# Designing a minibinder for a putative auto-transporter adhesin head GIN domain-containing protein from Sphingobacteriales

Target sequence: MRNFSLNSIAFLSAAVLLLSSCNGFDCINGSGNQVTESRDIGTFNQVETSGSLKIVLSQDSTSSIRILADDNIQKEIQTRLSGNTLKIDIEGNFCDAGPVTIYLGSKDYQKIESSGSVEVLSEGKLNLNELDLELHGSSKVMLDLNVKSLRTSSSGSSEIVLKGQAGIHDLDMTGSSSVEALDFVVGEYQINSTGASKSRINVLNSLEVNSRGASEVEYKGKPSKIEKDNSGASVVRSIN

Starting binder: MTKKEKEDKSWELIGEVYELYSDDKKIQELLEGYEEMLEAGNLTEENLDKMIKLLEFLIENKKKNQ

Co-folded model of the target and the binder:
Amino acid sequence: MRNFSLNSIAFLSAAVLLLSSCNGFDCINGSGNQVTESRDIGTFNQVETSGSLKIVLSQDSTSSIRILADDNIQKEIQTRLSGNTLKIDIEGNFCDAGPVTIYLGSKDYQKIESSGSVEVLSEGKLNLNELDLELHGSSKVMLDLNVKSLRTSSSGSSEIVLKGQAGIHDLDMTGSSSVEALDFVVGEYQINSTGASKSRINVLNSLEVNSRGASEVEYKGKPSKIEKDNSGASVVRSIN
Amino acid sequence: MTKKEKEDKSWELIGEVYELYSDDKKIQELLEGYEEMLEAGNLTEENLDKMIKLLEFLIENKKKNQ
């Protein structure tokens, strides 16, 4: 009899605790007071981000991280270094928060990986050897690049605007991405697409397109070699 | 520059990029394509300007990383 009563009390207590846990997931309101914090993490050449944020890339001789955000959100923005990779995560559940802008300076950028609603910009022209862009979710990229080799992978609804030049651009798109790159002069272009992507590009030497679905590639230039392996409603056309 | 002068500069820059990127197979293939286009002789002055600009960047990029 006593054991039965004790088990009944414990069960009721556990149910109350579960209800309390459900009520504990309130969102954090942003303060509206935007402040800049510097982070002294060290040298990096790769960036990995998640969340809802804007990243501004500058090419500088030294590494730097400056974060502009609501003062009560600053502590929820985690920055850490793993090898040469700067990892930026926003923890917490926010309602009505102000923007999060992260100003990065580095001598070199070799990889940028983003998840969520990330906006990536360059401040000025980036002069790079190799850059790998991995974009997941609803990324928005606006970069001014001189690069030997650019690889771009998009698995979501990305909007990509490029200017400058590349020796080689390898572009892999799944989903509904758009690329506006008429001011981005590329020697050799390879495009792999599975979805409803649109690309407007500028190519000098060769263009290879492998696509499935309803992708559209419009190209400027007179490449000596054009190869296409497409199915569905895909289109590759000159807009000279 | 005249079109002929741009073609001559392109050949000079290609030679320099060949030496600087001798161990880069993808750049070597790019240069082979440029040589074919120059030999064909049907490049516009605008496309020669773009080729020169890219070749000059490749040279600057390699020298800064040495």

All structures and outcomes here are model predictions, and experiments might show different effects on binding.

## Design 1

What does p.Lys53Tyr do in helix 3 of the starting binder, our first template?

Result: The design is predicted to bind worse, so the template stays. Lys53 only grazes the target's Gln165, and with tyrosine the binder cannot be placed reliably. So marginal a contact does not explain the loss.

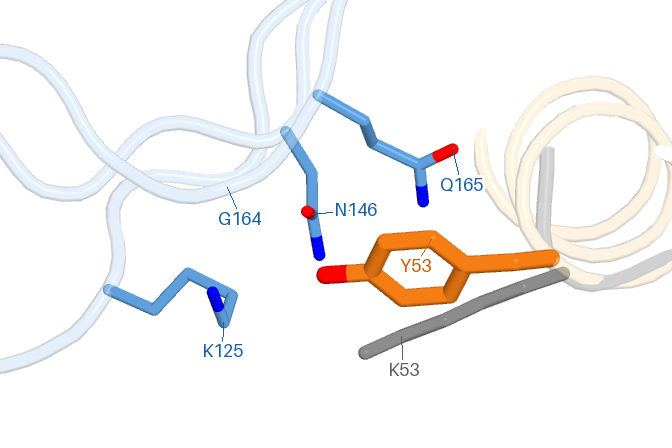
p.Lys53Tyr near target Asn146 and Gln165, with the old side chain gray, the new one orange and target residues blue. Each close-up shows one of several predicted models, with close polar atoms joined by dashes; the text counts only contacts that most of the models share.

## Design 2

How does p.Leu54Lys + p.Phe57Gln, both in helix 3, fare?

Result: Predicted binding is far worse, and the pair is dropped. Leu54 lies against target Gln165, Ala166 and Gly167, with a backbone hydrogen bond to Gln165, while Phe57 covers Asn146 and Val147. The variant has no dependable pose, perhaps because polar side chains replace two hydrophobic anchors.

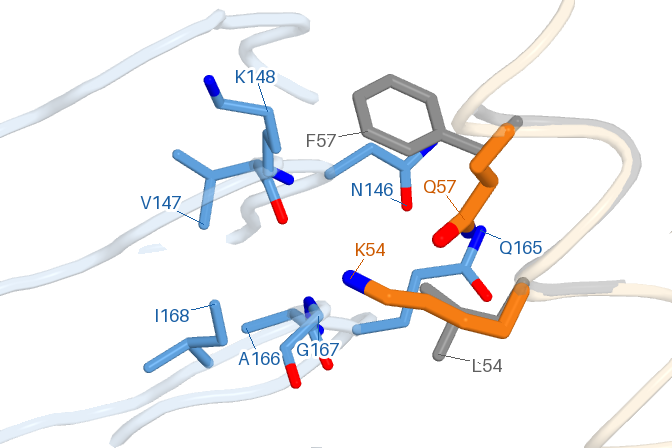
p.Leu54Lys + p.Phe57Gln, laid onto the template's pose, near target Val147 and Gln165.

## Design 3

What follows from p.Leu30Val + p.Phe57Tyr, in helices 2 and 3?

Result: This design is predicted to bind far worse and is set aside. Leu30 rests on target Gly167, Gly187 and Glu188, with a backbone hydrogen bond to Glu188. The variant's placement is uncertain: valine may fall short, or tyrosine's hydroxyl may fit poorly.

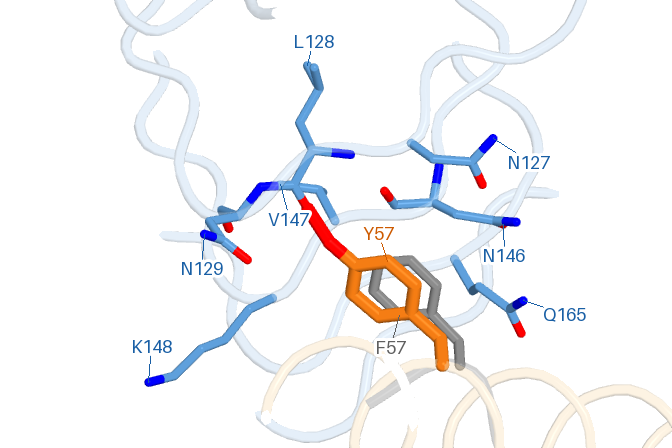
p.Phe57Tyr near target Asn127, Asn146 and Val147.

## Design 4

What is the effect of p.Tyr34Phe in helix 2?

Result: The design is predicted to bind far better and becomes the template. Tyr34 touches target Asn205, whereas Phe34 also meets Leu204. Binder Lys64 gains a hydrogen bond to the backbone of target Asn127. Only a hydroxyl is removed, suggesting that this group is costly to bury here.

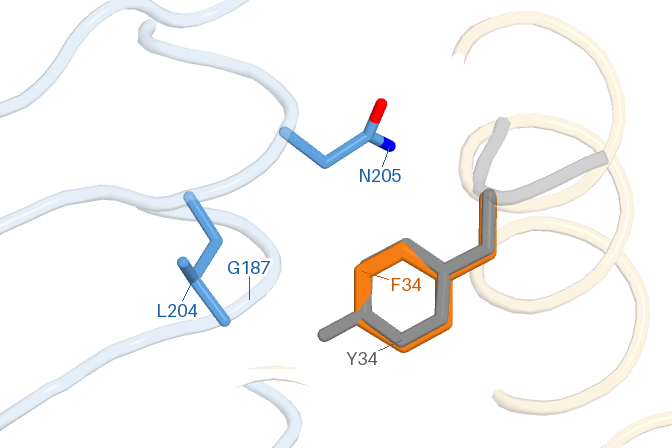
p.Tyr34Phe beside target Leu204 and Asn205.

## Design 5

How does p.Gly33Ile + p.Asn61Asp, in helices 2 and 3, compare?

Result: Binding is predicted to be far worse, and the template stands. Gly33 sits just within reach of target Asn205, and Asn61 hydrogen-bonds to target Asn129. No trustworthy pose emerges; added bulk at 33 or added charge at 61 could be responsible.

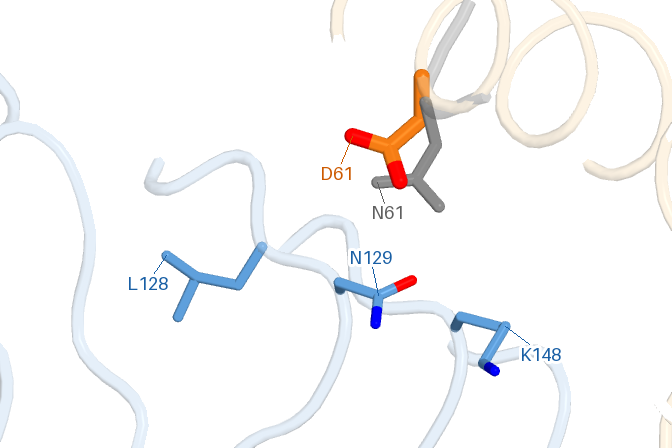
p.Asn61Asp, laid onto the template's pose, near target Asn129 and Lys148.

## Design 6

What happens with p.Asp24His + p.Phe57Val, in the loop before helix 2 and in helix 3?

Result: The pair is predicted to bind far worse and is discarded. Histidine removes the negative charge that pairs with target Lys148, and valine offers Asn146 and Val147 less surface than a ring. Either might explain why the binder finds no clear position.

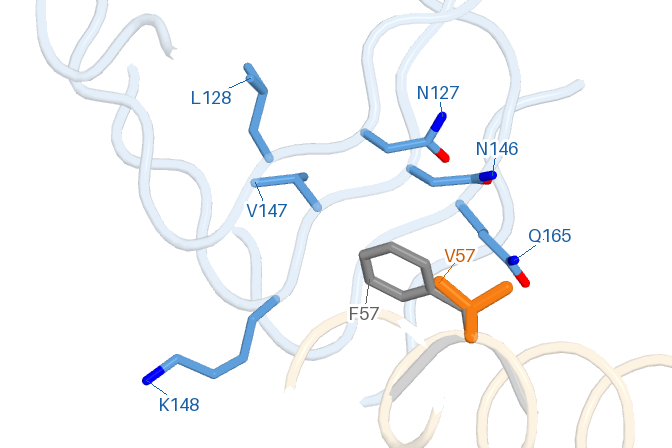
p.Phe57Val, laid onto the template's pose, near target Asn146 and Val147.

## Design 7

What comes of p.Lys50Gln + p.Asn61Phe, both in helix 3?

Result: Predicted binding is better, and both substitutions enter the template. Gln50 keeps contact with target Val185 and Leu204 without placing a positive charge near Lys220. Phe61 trades the hydrogen bond to target Asn129 for packing across Asn127, Leu128 and Asn129. Binder Phe57 now reaches Asn127, while Lys64 loses its bond there. Less repulsion and broader packing may both contribute.

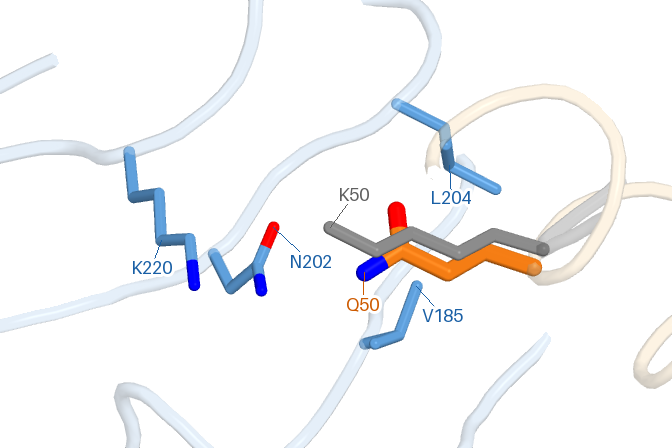
p.Lys50Gln near target Val185, Leu204 and Lys220.

## Design 8

How does p.Leu30Phe + p.Gln50Leu, in helices 2 and 3, perform?

Result: It is predicted to bind far worse, so neither substitution stays. Phe30 keeps target Gly167 but loses Gly187 and Glu188, and its backbone hydrogen bond shifts to Asn205. Leu50 meets the same residues as Gln50, so an oversized ring at 30 is the likelier cause.

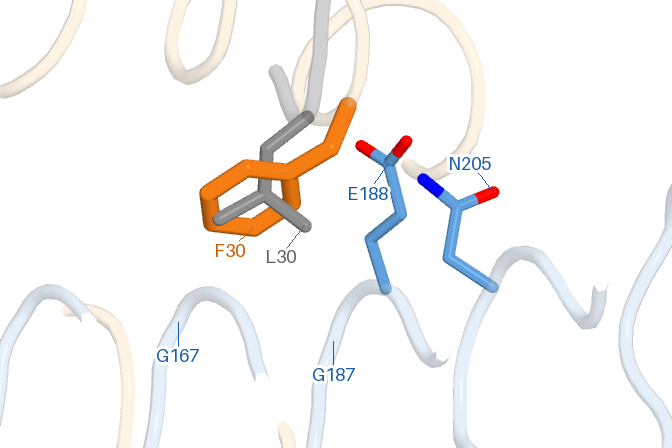
p.Leu30Phe near target Gly167, Gly187, Glu188 and Asn205.

## Design 9

What does p.Asp24Glu + p.Lys26Leu do, in the loop and adjoining helix 2?

Result: The design is predicted to bind about as well, and the template is unchanged. The longer Glu24 preserves the salt bridge to target Lys148 and also leans against it. Leu26 touches target Ile168, as lysine does.

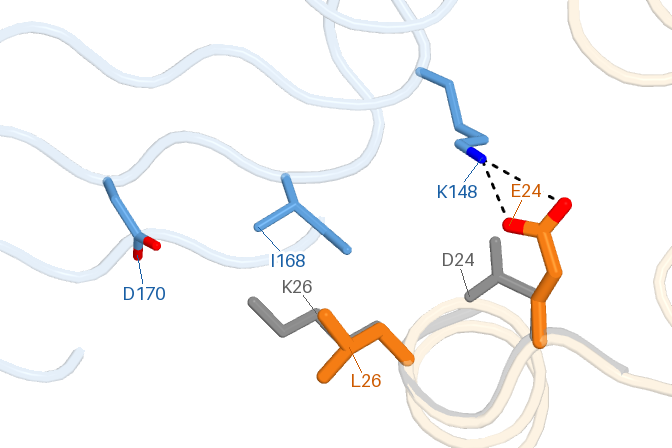
p.Asp24Glu + p.Lys26Leu near target Lys148, Ile168 and Asp170.

## Design 10

What follows from p.Lys26Pro + p.Phe34Tyr, both in helix 2?

Result: Worse binding is predicted, and the pair is left behind. Pro26 hardly reaches target Ile168. Tyr34 retains Leu204 and Asn205 but restores the hydroxyl removed in design 4. Binder Asn47 replaces Gln50 against target Leu204, and binder Lys53 settles against Gln165.

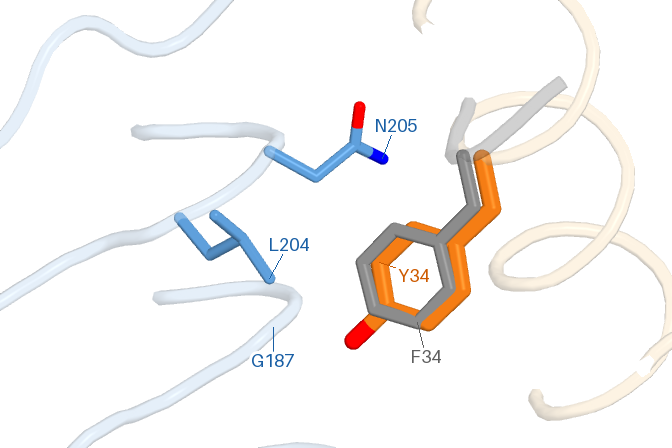
p.Phe34Tyr near target Leu204 and Asn205.

## Design 11

What is the effect of p.Asn47Gln in helix 3?

Result: Predicted binding is essentially unchanged, so Asn47 stays. Asparagine skims target Leu204, and glutamine adds only a faint contact with Lys222, apparently too little to matter.

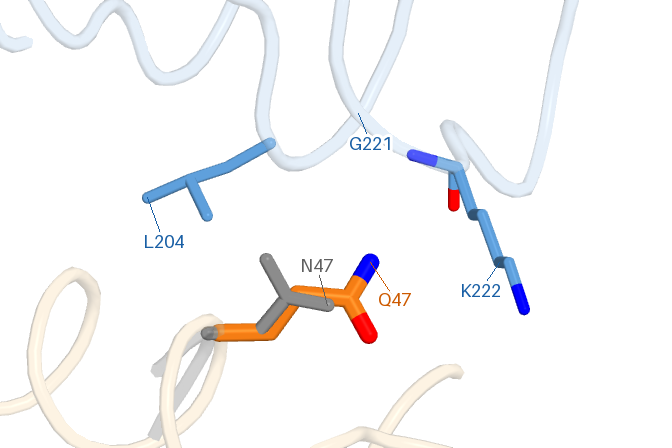
p.Asn47Gln near target Leu204 and Lys222.

## Design 12

How does p.Lys26Glu + p.Phe57Lys, in helices 2 and 3, fare?

Result: The design is predicted to bind far worse and is dropped. Its pose is unresolved. Lys57 removes the ring from target Asn127, Asn146 and Val147 and may repel Lys148, while Glu26 may repel target Asp170.

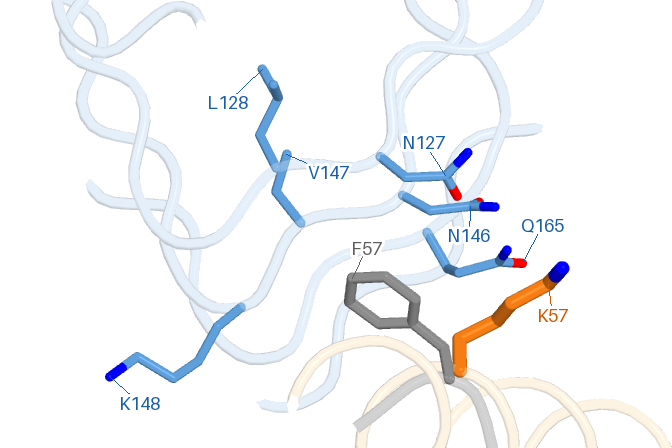
p.Phe57Lys near target Asn127, Val147 and Lys148.

## Design 13

What happens with p.Phe34Tyr + p.Phe57Met, in helices 2 and 3?

Result: Predicted binding is far worse, and the template holds. Tyr34 keeps the same neighbours, but Met57 leaves target Asn127 for Gln165 and Ala166. Binder Leu30 loses its backbone hydrogen bond to target Glu188. The returning hydroxyl and the missing ring may share the cost.

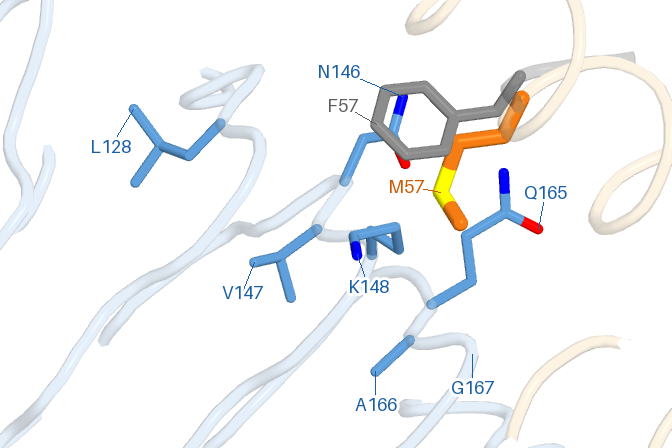
p.Phe57Met near target Asn146, Val147, Gln165 and Ala166.

## Design 14

What does p.Lys26Trp do in helix 2?

Result: It is predicted to bind worse, so Lys26 remains. Both side chains touch target Ile168, leaving the drop unexplained by contacts. Losing a positive charge near target Asp170 is at most part of the reason, since design 9 tolerates leucine.

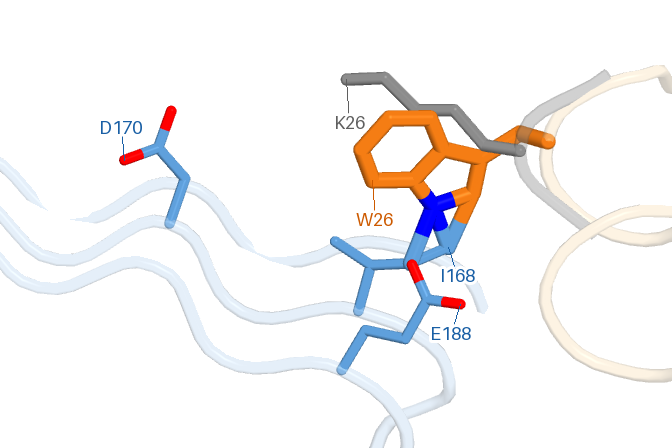
p.Lys26Trp near target Ile168 and Asp170.

## Design 15

How does p.Glu29Asp + p.Met37Arg, both in helix 2, compare?

Result: The design is predicted to bind much like the template, which is retained. The shorter Asp29 eases away from the like charge of target Glu188. Arg37 exchanges methionine's packing against target Leu204 and Asn205 for hydrogen bonds to the Leu204 and Lys222 backbones and contact with Ser224. Gains and losses may cancel.

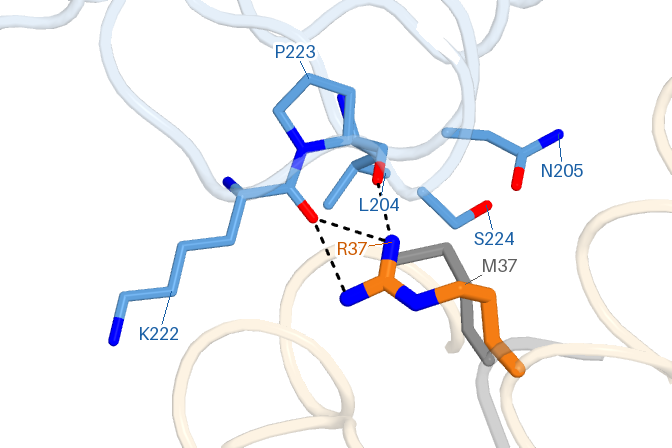
p.Met37Arg near target Leu204, Lys222 and Ser224.

## Design 16

What comes of p.Met37Gln + p.Phe57Trp, in helices 2 and 3?

Result: This design is predicted to bind better and takes over as the template. Gln37 makes the same backbone bonds as arginine, without its charge, and touches target Asn205 and Ser224. Trp57 keeps phenylalanine's contacts, reaches target Lys148 and hydrogen-bonds to Asn127. Binder Thr44 gains contact with target Lys222, while binder Lys53 loses a backbone bond to Gln165. Either substitution could drive the gain.

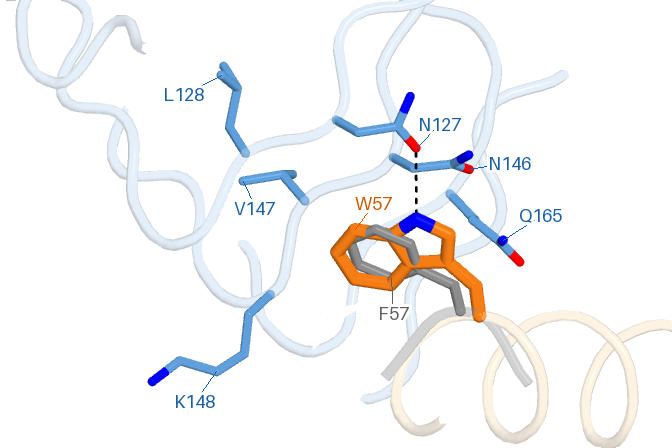
p.Phe57Trp near target Asn127, Asn146, Val147 and Lys148.

## Design 17

What follows from p.Met51Gln + p.Leu58Gly, both in helix 3?

Result: Predicted binding is about the same, and neither is adopted. Position 51 brushes target Leu204 either way. Gly58 gives up leucine's contact with target Lys148, and binder Leu30, Gln37 and Trp57 lose some packing. The contacts do not explain why this costs so little.

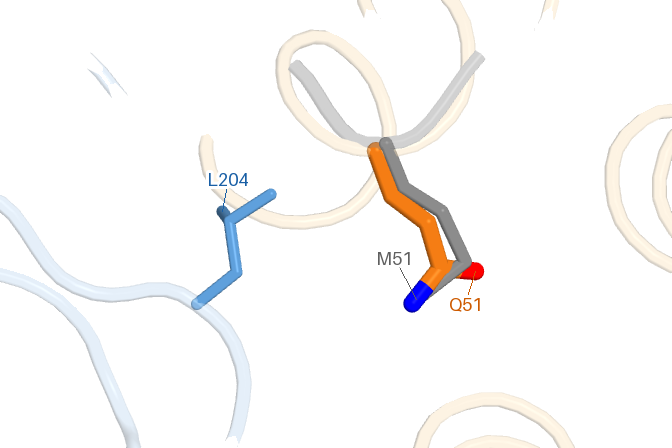
p.Met51Gln near target Leu204.

## What this target wants from a binder

Design 16 is the best overall. It carries p.Tyr34Phe + p.Met37Gln + p.Lys50Gln + p.Phe57Trp + p.Asn61Phe and is predicted to bind far better than the starting binder, with a confidently modelled interface.

Final binder: MTKKEKEDKSWELIGEVYELYSDDKKIQELLEGFEEQLEAGNLTEENLDQMIKLLEWLIEFKKKNQ

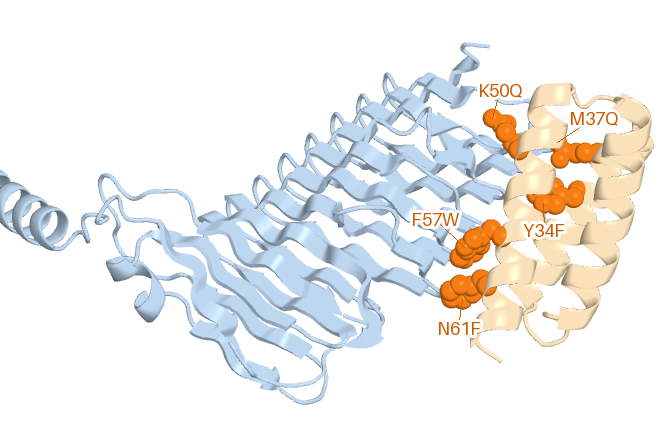
The final complex, with the target pale blue, the binder pale orange and side chains that differ from the start as orange spheres.

The predictions favor a hydrophobic core on binder helices 2 and 3: leucines at 30 and 54 over the target's Gly167 region, phenylalanine at 34 against Leu204 and Asn205, and aromatic rings at 57 and 61 along the target surface around Asn127. Phe34 has the clearest support, since the other positions change only in pairs.

Around that core, they favor neutral glutamines at binder 37, bonding to the target backbone, and at 50, near target Lys220. An acidic residue at binder 24 suits target Lys148, and binder Lys26 pairs with target Asp170 in the final model.

The predictions argue against tyrosine at binder 34 or 53 and tryptophan at 26. With less certainty, they also disfavor resizing Leu30, putting a charge at 54, or replacing the ring at 57 with anything tried other than tryptophan.